# Nanobody substitutions against a bacterial carboxymuconolactone decarboxylase-like protein

The target is a bacterial carboxymuconolactone decarboxylase-like domain-containing protein.

Target sequence: MPRQTAPRALTSVAPKLVELTDDVLFGDVWERTELSPRDRSLVTVTALAALYRTEQLGFHLELALANGLTKEELGEALTHLAFYAGWPSAMTAVAQLKSIAEEPEGPNS

Starting nanobody, numbered sequentially along the chain: QLQLVESGGGLVQAGGSMRLSCAASRNPGLDVMGWHRQAPGKQRELVAKIIRKVIVYADSVKGRFTISRDNTKNTVYLQMNSLKVEDTAVYYCAARSPFTSKYYWGQGTQVTVSS

Here is the predicted structure of the unmutated complex.
Amino acid sequence: MPRQTAPRALTSVAPKLVELTDDVLFGDVWERTELSPRDRSLVTVTALAALYRTEQLGFHLELALANGLTKEELGEALTHLAFYAGWPSAMTAVAQLKSIAEEPEGPNS
Amino acid sequence: QLQLVESGGGLVQAGGSMRLSCAASRNPGLDVMGWHRQAPGKQRELVAKIIRKVIVYADSVKGRFTISRDNTKNTVYLQMNSLKVEDTAVYYCAARSPFTSKYYWGQGTQVTVSS
Repeated sequence: MPRQTAPRALTSVAPKLVELTDDVLFGDVWERTELSPRDRSLVTVTALAALYRTEQLGFHLELALANGLTKEELGEALTHLAFYAGWPSAMTAVAQLKSIAEEPEGPNS
Repeated sequence: QLQLVESGGGLVQAGGSMRLSCAASRNPGLDVMGWHRQAPGKQRELVAKIIRKVIVYADSVKGRFTISRDNTKNTVYLQMNSLKVEDTAVYYCAARSPFTSKYYWGQGTQVTVSS
């Protein structure tokens, strides 16, 4: 599978960031076995939710489900997070989780 | 605006094979691409998707269907082998950019498997 995860359009402005995203973040760190892909997804989702990065959060919630986290586990993690990172961040993340886990948007949904 | 165009559907005999294609009209950084299907009177269900390097299949198609992707053409393919009558459905291409929370959907292509 191709390793081109970073947005190609950013290459004209930040070619090194694009390279590091593809080769180091996704090509090395995500492949390291000290944490499973499941656990890495939990860390990533938690960080993005806490920092209110909702544009990237949806993709990583979907990846977390693909990496073996359940809707129930992610819901519990976000509930726990509310006490440390704030209620609005947690509620926004939970709403995104519901949308992703139950029914993606589409012309027939 | 981004459009997803499915092709390759049609009529096929049970036990046969068919390949679906879906091309995106532009590349907005689509990091999830895949296929869903909706049979008459049923809810739409995931068939297969690629999210980064993880491939997910519905249990009902594992071992029979293969999803693949050509990033240079913004195209995703679904190879369907050993087709069964219960695979009859409208097949929809779906995609998501890492920069938005929205899914983009194609118009669908009919696949009909006759006994």

All structures and binding outcomes here are computed predictions rather than measurements.

## Candidate 1

Q: Binder V56 rests on target A66, and binder F99 on target P7. Should V56D/F99Y bind worse than the starting design, our first baseline?

A: Yes, it is predicted to bind worse. No reliable pose emerges. Both substitutions put polar groups against nonpolar partners, so either could be responsible.

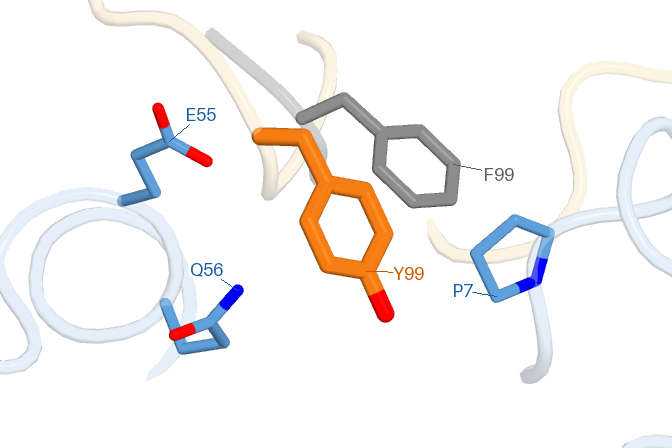
Binder F99Y near target P7, E55 and Q56, with the old side chain gray, the new one orange and target residues blue. These views use one predicted model apiece and draw its polar contacts as dashes; the text follows the consensus of the predictions, so the two can differ.

## Candidate 2

Q: Binder I51, in CDR2, lies against target F59, E62 and L63. What would I51E do to binding?

A: It would probably weaken it greatly. The binder cannot be placed with confidence. A carboxylate likely suits neither the hydrophobic surface nor the negative charge of target E62.

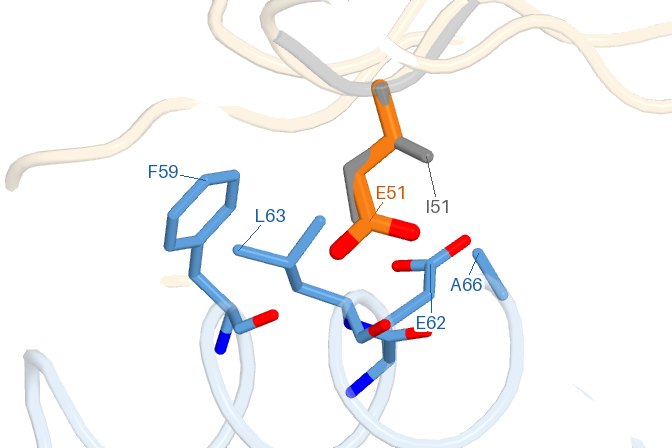
Binder I51E, laid onto the baseline pose, with target F59, E62, L63 and A66.

## Candidate 3

Q: Binder I51 touches target F59, E62 and L63. Binder R96, in CDR3, salt-bridges target E62, hydrogen-bonds the G58 backbone and touches I100. Is I51M/R96S a gain, loss or wash?

A: A large predicted loss, with no dependable pose. Removing the salt bridge is a plausible cause, though the more flexible methionine may contribute.

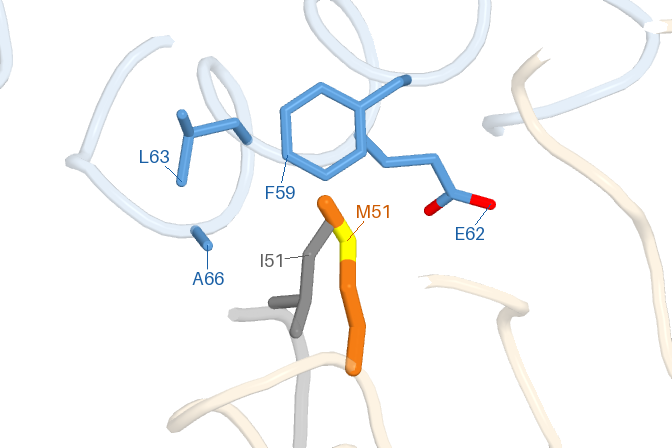
Binder I51M beside target F59, E62, L63 and A66.

## Candidate 4

Q: Binder F99, in CDR3, contacts target P7. Should F99W bind worse than the baseline?

A: No, it is predicted to bind better and becomes the baseline. W99 spreads across target A6, P7 and T21, and its backbone hydrogen-bonds target Q56. The larger ring probably fills space that phenylalanine leaves open.

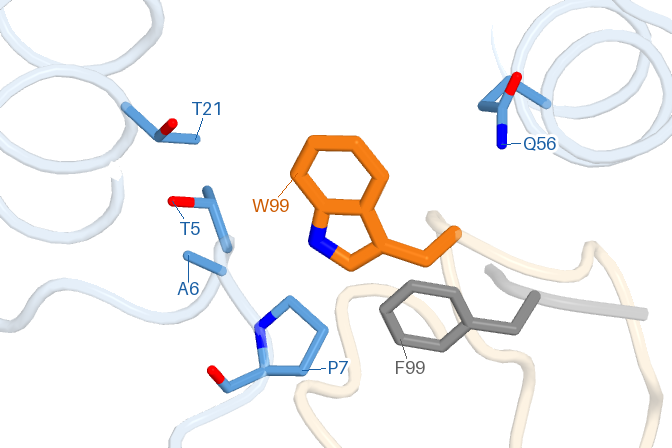
Binder F99W among target T5, A6, P7, T21 and Q56.

## Candidate 5

Q: Binder D31, in CDR1, touches target T5 and F59, while binder T100 grazes target E55. Suppose D31R/T100E is introduced: what happens?

A: Predicted binding improves, and both substitutions carry forward. Binder R31 keeps the old partners and reaches target R3, despite their like charges, while binder E100 still only grazes target E55. Binder R52 gains contacts with target F26 and W30, though binder S101 loses hydrogen bonds. Added packing may outweigh the costs, but neither substitution earns the credit alone.

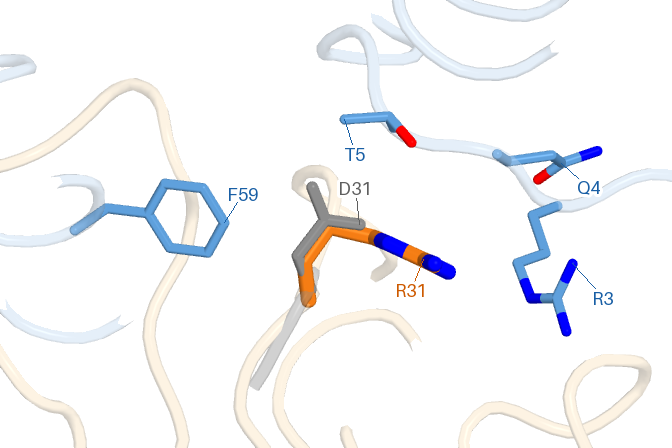
Binder D31R with target R3, Q4, T5 and F59.

## Candidate 6

Q: Binder N27 contacts target Q4 and R8, binder R96 engages target G58, F59 and E62, and binder K102 has no stable partner. N27S/R96K/K102T: gain, loss or wash?

A: A heavy computed loss, leaving the pose uncertain. Lysine preserves the charge at binder position 96, so either arginine's shape and hydrogen bonding matter or the other substitutions do the damage.

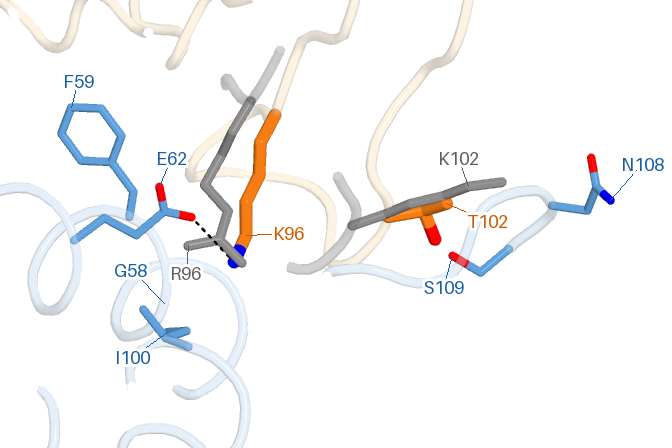
Binder R96K/K102T with target G58, F59, E62, I100, N108 and S109.

## Candidate 7

Q: Binder R52 lies against target F26, W30 and L63 and salt-bridges E31. Binder V54 touches target A66, and binder S101 shares a backbone hydrogen bond with target E55. Should R52V/V54T/S101H bind worse?

A: Yes, far worse in the prediction. Binder V52 meets target F26, F59 and L63, while binder T54 and H101 hydrogen-bond target N67 and Q96, respectively. These contacts apparently fail to replace those given up.

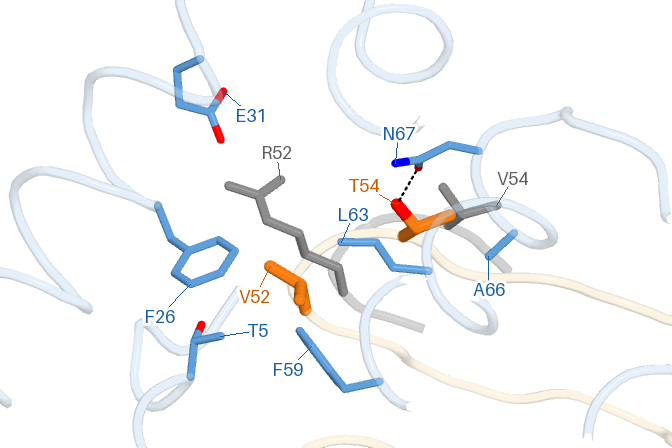
Binder R52V/V54T with target T5, F26, E31, F59, L63, A66 and N67.

## Candidate 8

Q: Binder R31 touches target T5, F59 and the similarly charged R3. What would happen with R31M?

A: Binding is expected to weaken sharply. M31 finds no lasting contact, and the pose shifts. Relieving the repulsion seems not to repay the lost packing, and this site may prefer a polar side chain.

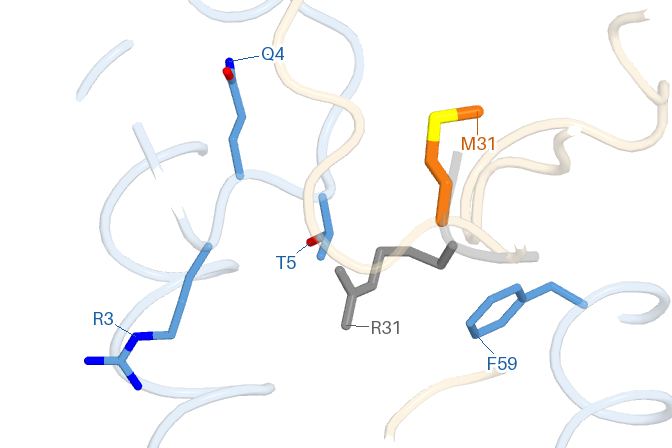
Binder R31M near target R3, Q4, T5 and F59.

## Candidate 9

Q: Binder I51 sits on target F59, E62 and L63, and binder K53 salt-bridges target E31. Is I51A/K53I a gain, loss or wash?

A: A large predicted loss, without a trustworthy pose. Alanine probably leaves a gap over the hydrophobic patch, and isoleucine cannot form a salt bridge. Either could account for the result.

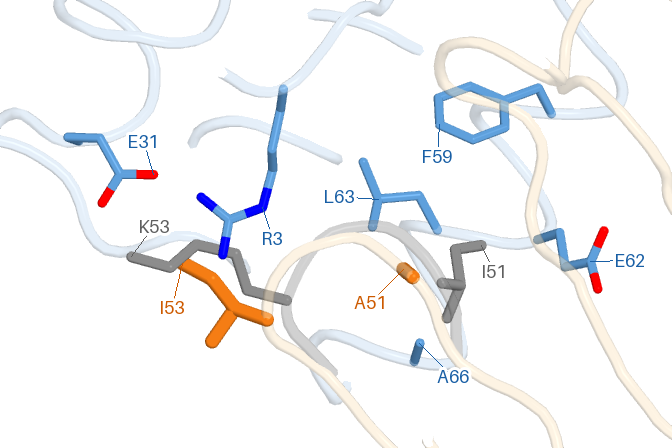
Binder I51A/K53I, laid onto the baseline pose, with target R3, E31, F59, E62, L63 and A66.

## Candidate 10

Q: Binder R31 touches target R3, T5 and F59, binder R52 engages target F26, W30, E31 and L63, and binder E100 grazes target E55. Should R31N/R52L/E100T bind worse?

A: Yes, it is modelled as worse. Binder N31 retains target T5 and F59, binder L52 meets target F26, F59 and L63, and binder T100 remains peripheral. Losing the polar bonds of binder R52 and the backbone bond of binder S101 may contribute.

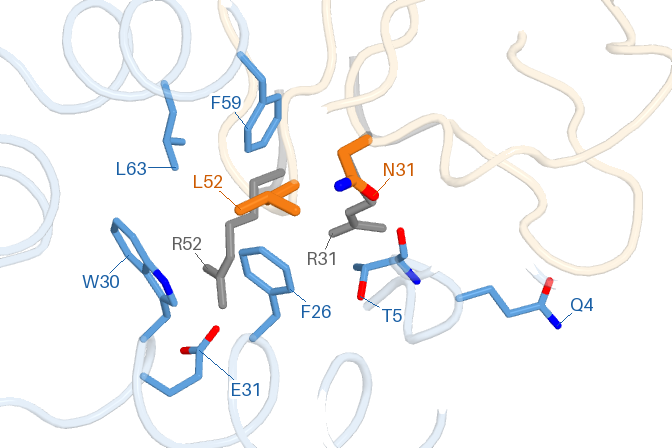
Binder R31N/R52L with target Q4, T5, F26, W30, E31, F59 and L63.

## Candidate 11

Q: Binder G29 skims target Q4, T5 and A6, and binder R52 engages target F26, W30, E31 and L63. Binder Y103 hydrogen-bonds target E62 and touches P104. What would G29Y/R52S/Y103A do?

A: Predicted binding falls steeply. Binder Y29 reaches target P7, but binder S52 only brushes target F59 and L63, and binder A103 has no stable partner. Shortening two large side chains likely costs more than the new ring supplies.

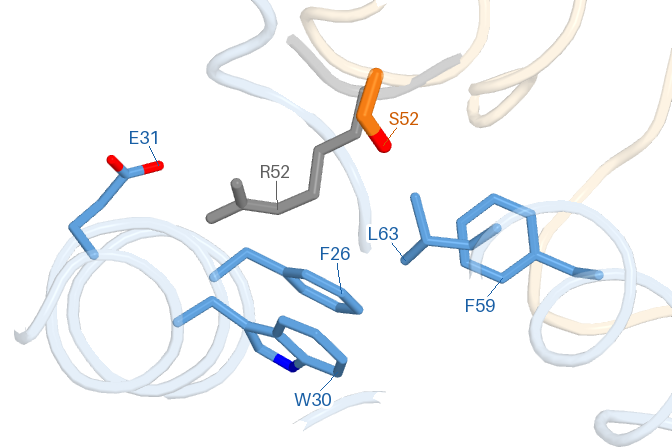
Binder R52S with target F26, W30, E31, F59 and L63.

## Candidate 12

Q: Binder G29 lightly touches target Q4, T5 and A6, and binder P98 rests on target F59. G29S/P98N: gain, loss or wash?

A: A major computed loss, with no reliable pose to explain it. Glycine and proline both have unusual backbone preferences, so replacing them may reshape CDR1 or CDR3. Asparagine may also be too polar for target F59.

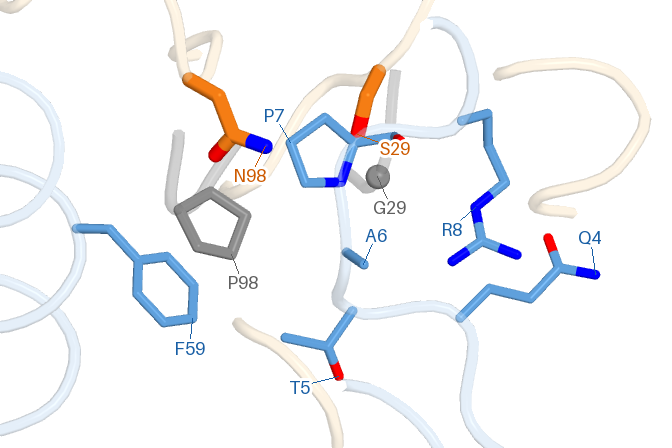
Binder G29S/P98N with target Q4, T5, A6, P7, R8 and F59.

## Candidate 13

Q: Binder R96 contacts target G58 and F59 and salt-bridges E62, while binder S101 pairs its backbone with that of target E55. Should R96S/S101I bind worse?

A: Yes, it is predicted to be far worse, and its placement is uncertain. As in candidate 3, suspicion falls on the missing arginine, though another substitution again accompanies it.

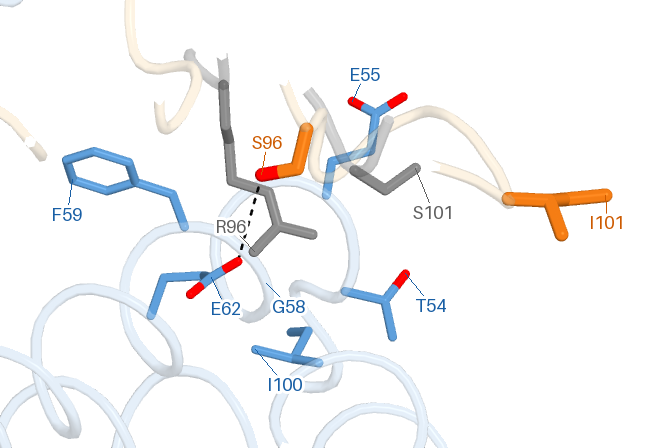
Binder R96S/S101I with target T54, E55, G58, F59, E62 and I100.

## Candidate 14

Q: Binder N27 hydrogen-bonds target Q4 and touches R8. Binder W99 covers target T5, A6, P7, T21 and F26. Suppose N27S/W99R is introduced: what follows?

A: Binding is expected to weaken greatly, and no convincing pose appears. Arginine is probably a poor stand-in for the broad tryptophan ring, although N27S may share the blame.

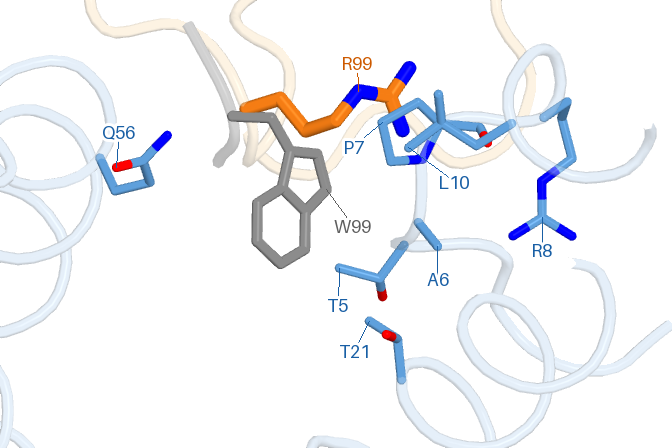
Binder W99R, laid onto the baseline pose, with target T5, A6, P7, R8, L10, T21 and Q56.

## Candidate 15

Q: Binder P98 touches target F59, and binder Y103 hydrogen-bonds target E62 and touches P104. Is P98A/Y103R a gain, loss or wash?

A: A predicted gain, and the new baseline. Binder A98 stays on target F59, binder R103 salt-bridges target E62 and E105, and binder L30 picks up target T5 and F26. Charge pairing, a more adaptable loop or both could be helping.

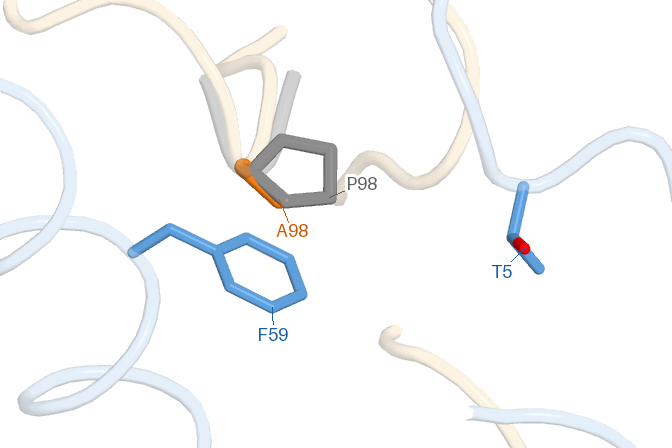
Binder P98A beside target T5 and F59.

## Candidate 16

Q: Binder R96 touches target F59 and salt-bridges E62, binder S97 grazes target F59, and binder S101 bonds to target E55. Should R96N/S97W/S101N bind worse?

A: Yes, far worse by computation, with the pose unresolved. Asparagine cannot supply the salt bridge, and a bulky tryptophan may crowd CDR3.

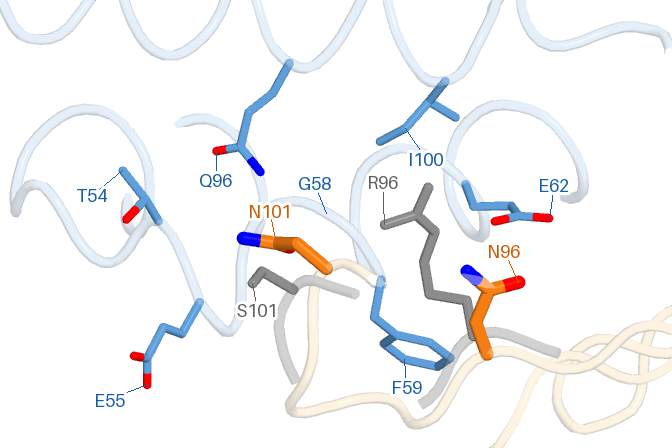
Binder R96N/S101N with target T54, E55, G58, F59, E62, Q96 and I100.

## Candidate 17

Q: Binder A98 lies against target F59. What would A98P do on its own?

A: It is predicted to weaken binding greatly, so the baseline stands. Proline also touches target F59, and the contacts do not explain the drop. Alanine may allow a loop shape that suits this particular sequence.

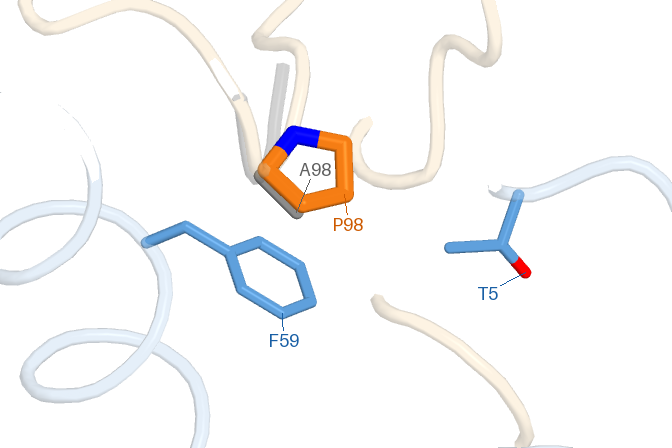
Binder A98P beside target T5 and F59.

## Candidate 18

Q: Binder V32 touches target E62, and binder A98 touches target F59. Binder R52 bonds to target F26 and E31 and rests on W30 and L63. V32K/R52M/A98P: gain, loss or wash?

A: A predicted gain, and all three are kept. Binder K32 salt-bridges target E62 and E105, binder M52 nestles against target F26, F59 and L63, and binder P98 stays on target F59. Since A98P alone is unfavorable, the benefit probably involves the new charge pairing, methionine's packing or both. The salt bridge from binder R52 appears dispensable here.

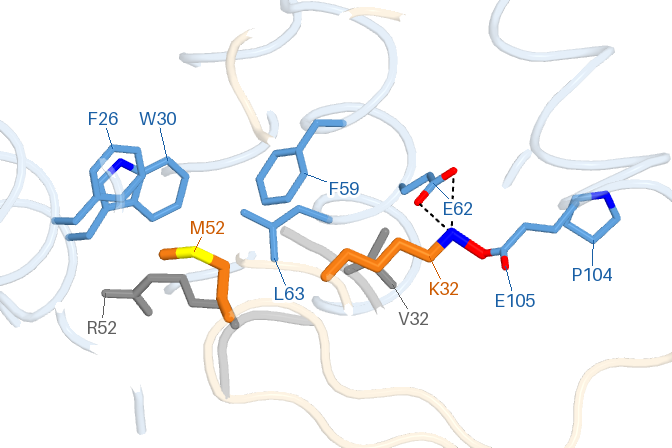
Binder V32K/R52M with target F26, W30, F59, E62, L63, P104 and E105.

## The best design

Candidate 18 ranks highest, with a confidently modelled interface and far better predicted binding than the start. It carries D31R/V32K/R52M/F99W/T100E/Y103R.

Final sequence: QLQLVESGGGLVQAGGSMRLSCAASRNPGLRKMGWHRQAPGKQRELVAKIIMKVIVYADSVKGRFTISRDNTKNTVYLQMNSLKVEDTAVYYCAARSPWESKRYWGQGTQVTVSS

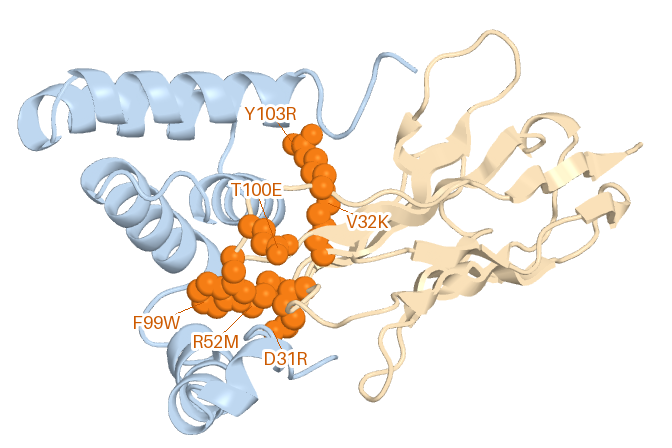
The whole final complex, with the target pale blue, the binder pale orange and side chains that differ from the start as orange spheres.

## What this target wants from a binder

The predictions favor positive charge around target E62, supplied by binder K32, R96 and R103. Every candidate replacing R96 fares far worse, even with lysine, although none changes it alone.

They also favor substantial nonpolar side chains on the patch formed by target F26, F59 and L63. Binder I51 fits there, and position 52 seems to suit a long chain such as methionine or arginine. Tryptophan at binder position 99, covering target P7 and T21, improves the prediction by itself. Binder position 98 takes alanine or proline, depending on the surrounding sequence.

At the edges, the favored binder has R31 against target T5, and keeps its N27, K53 and S101 bonded to target Q4, E31 and E55, respectively.

The predictions argue most directly against glutamate at binder position 51 and methionine at 31. Combined substitutions also caution against short side chains at binder positions 51, 52, 96 and 103, and against trading the ring at 99 for a charge.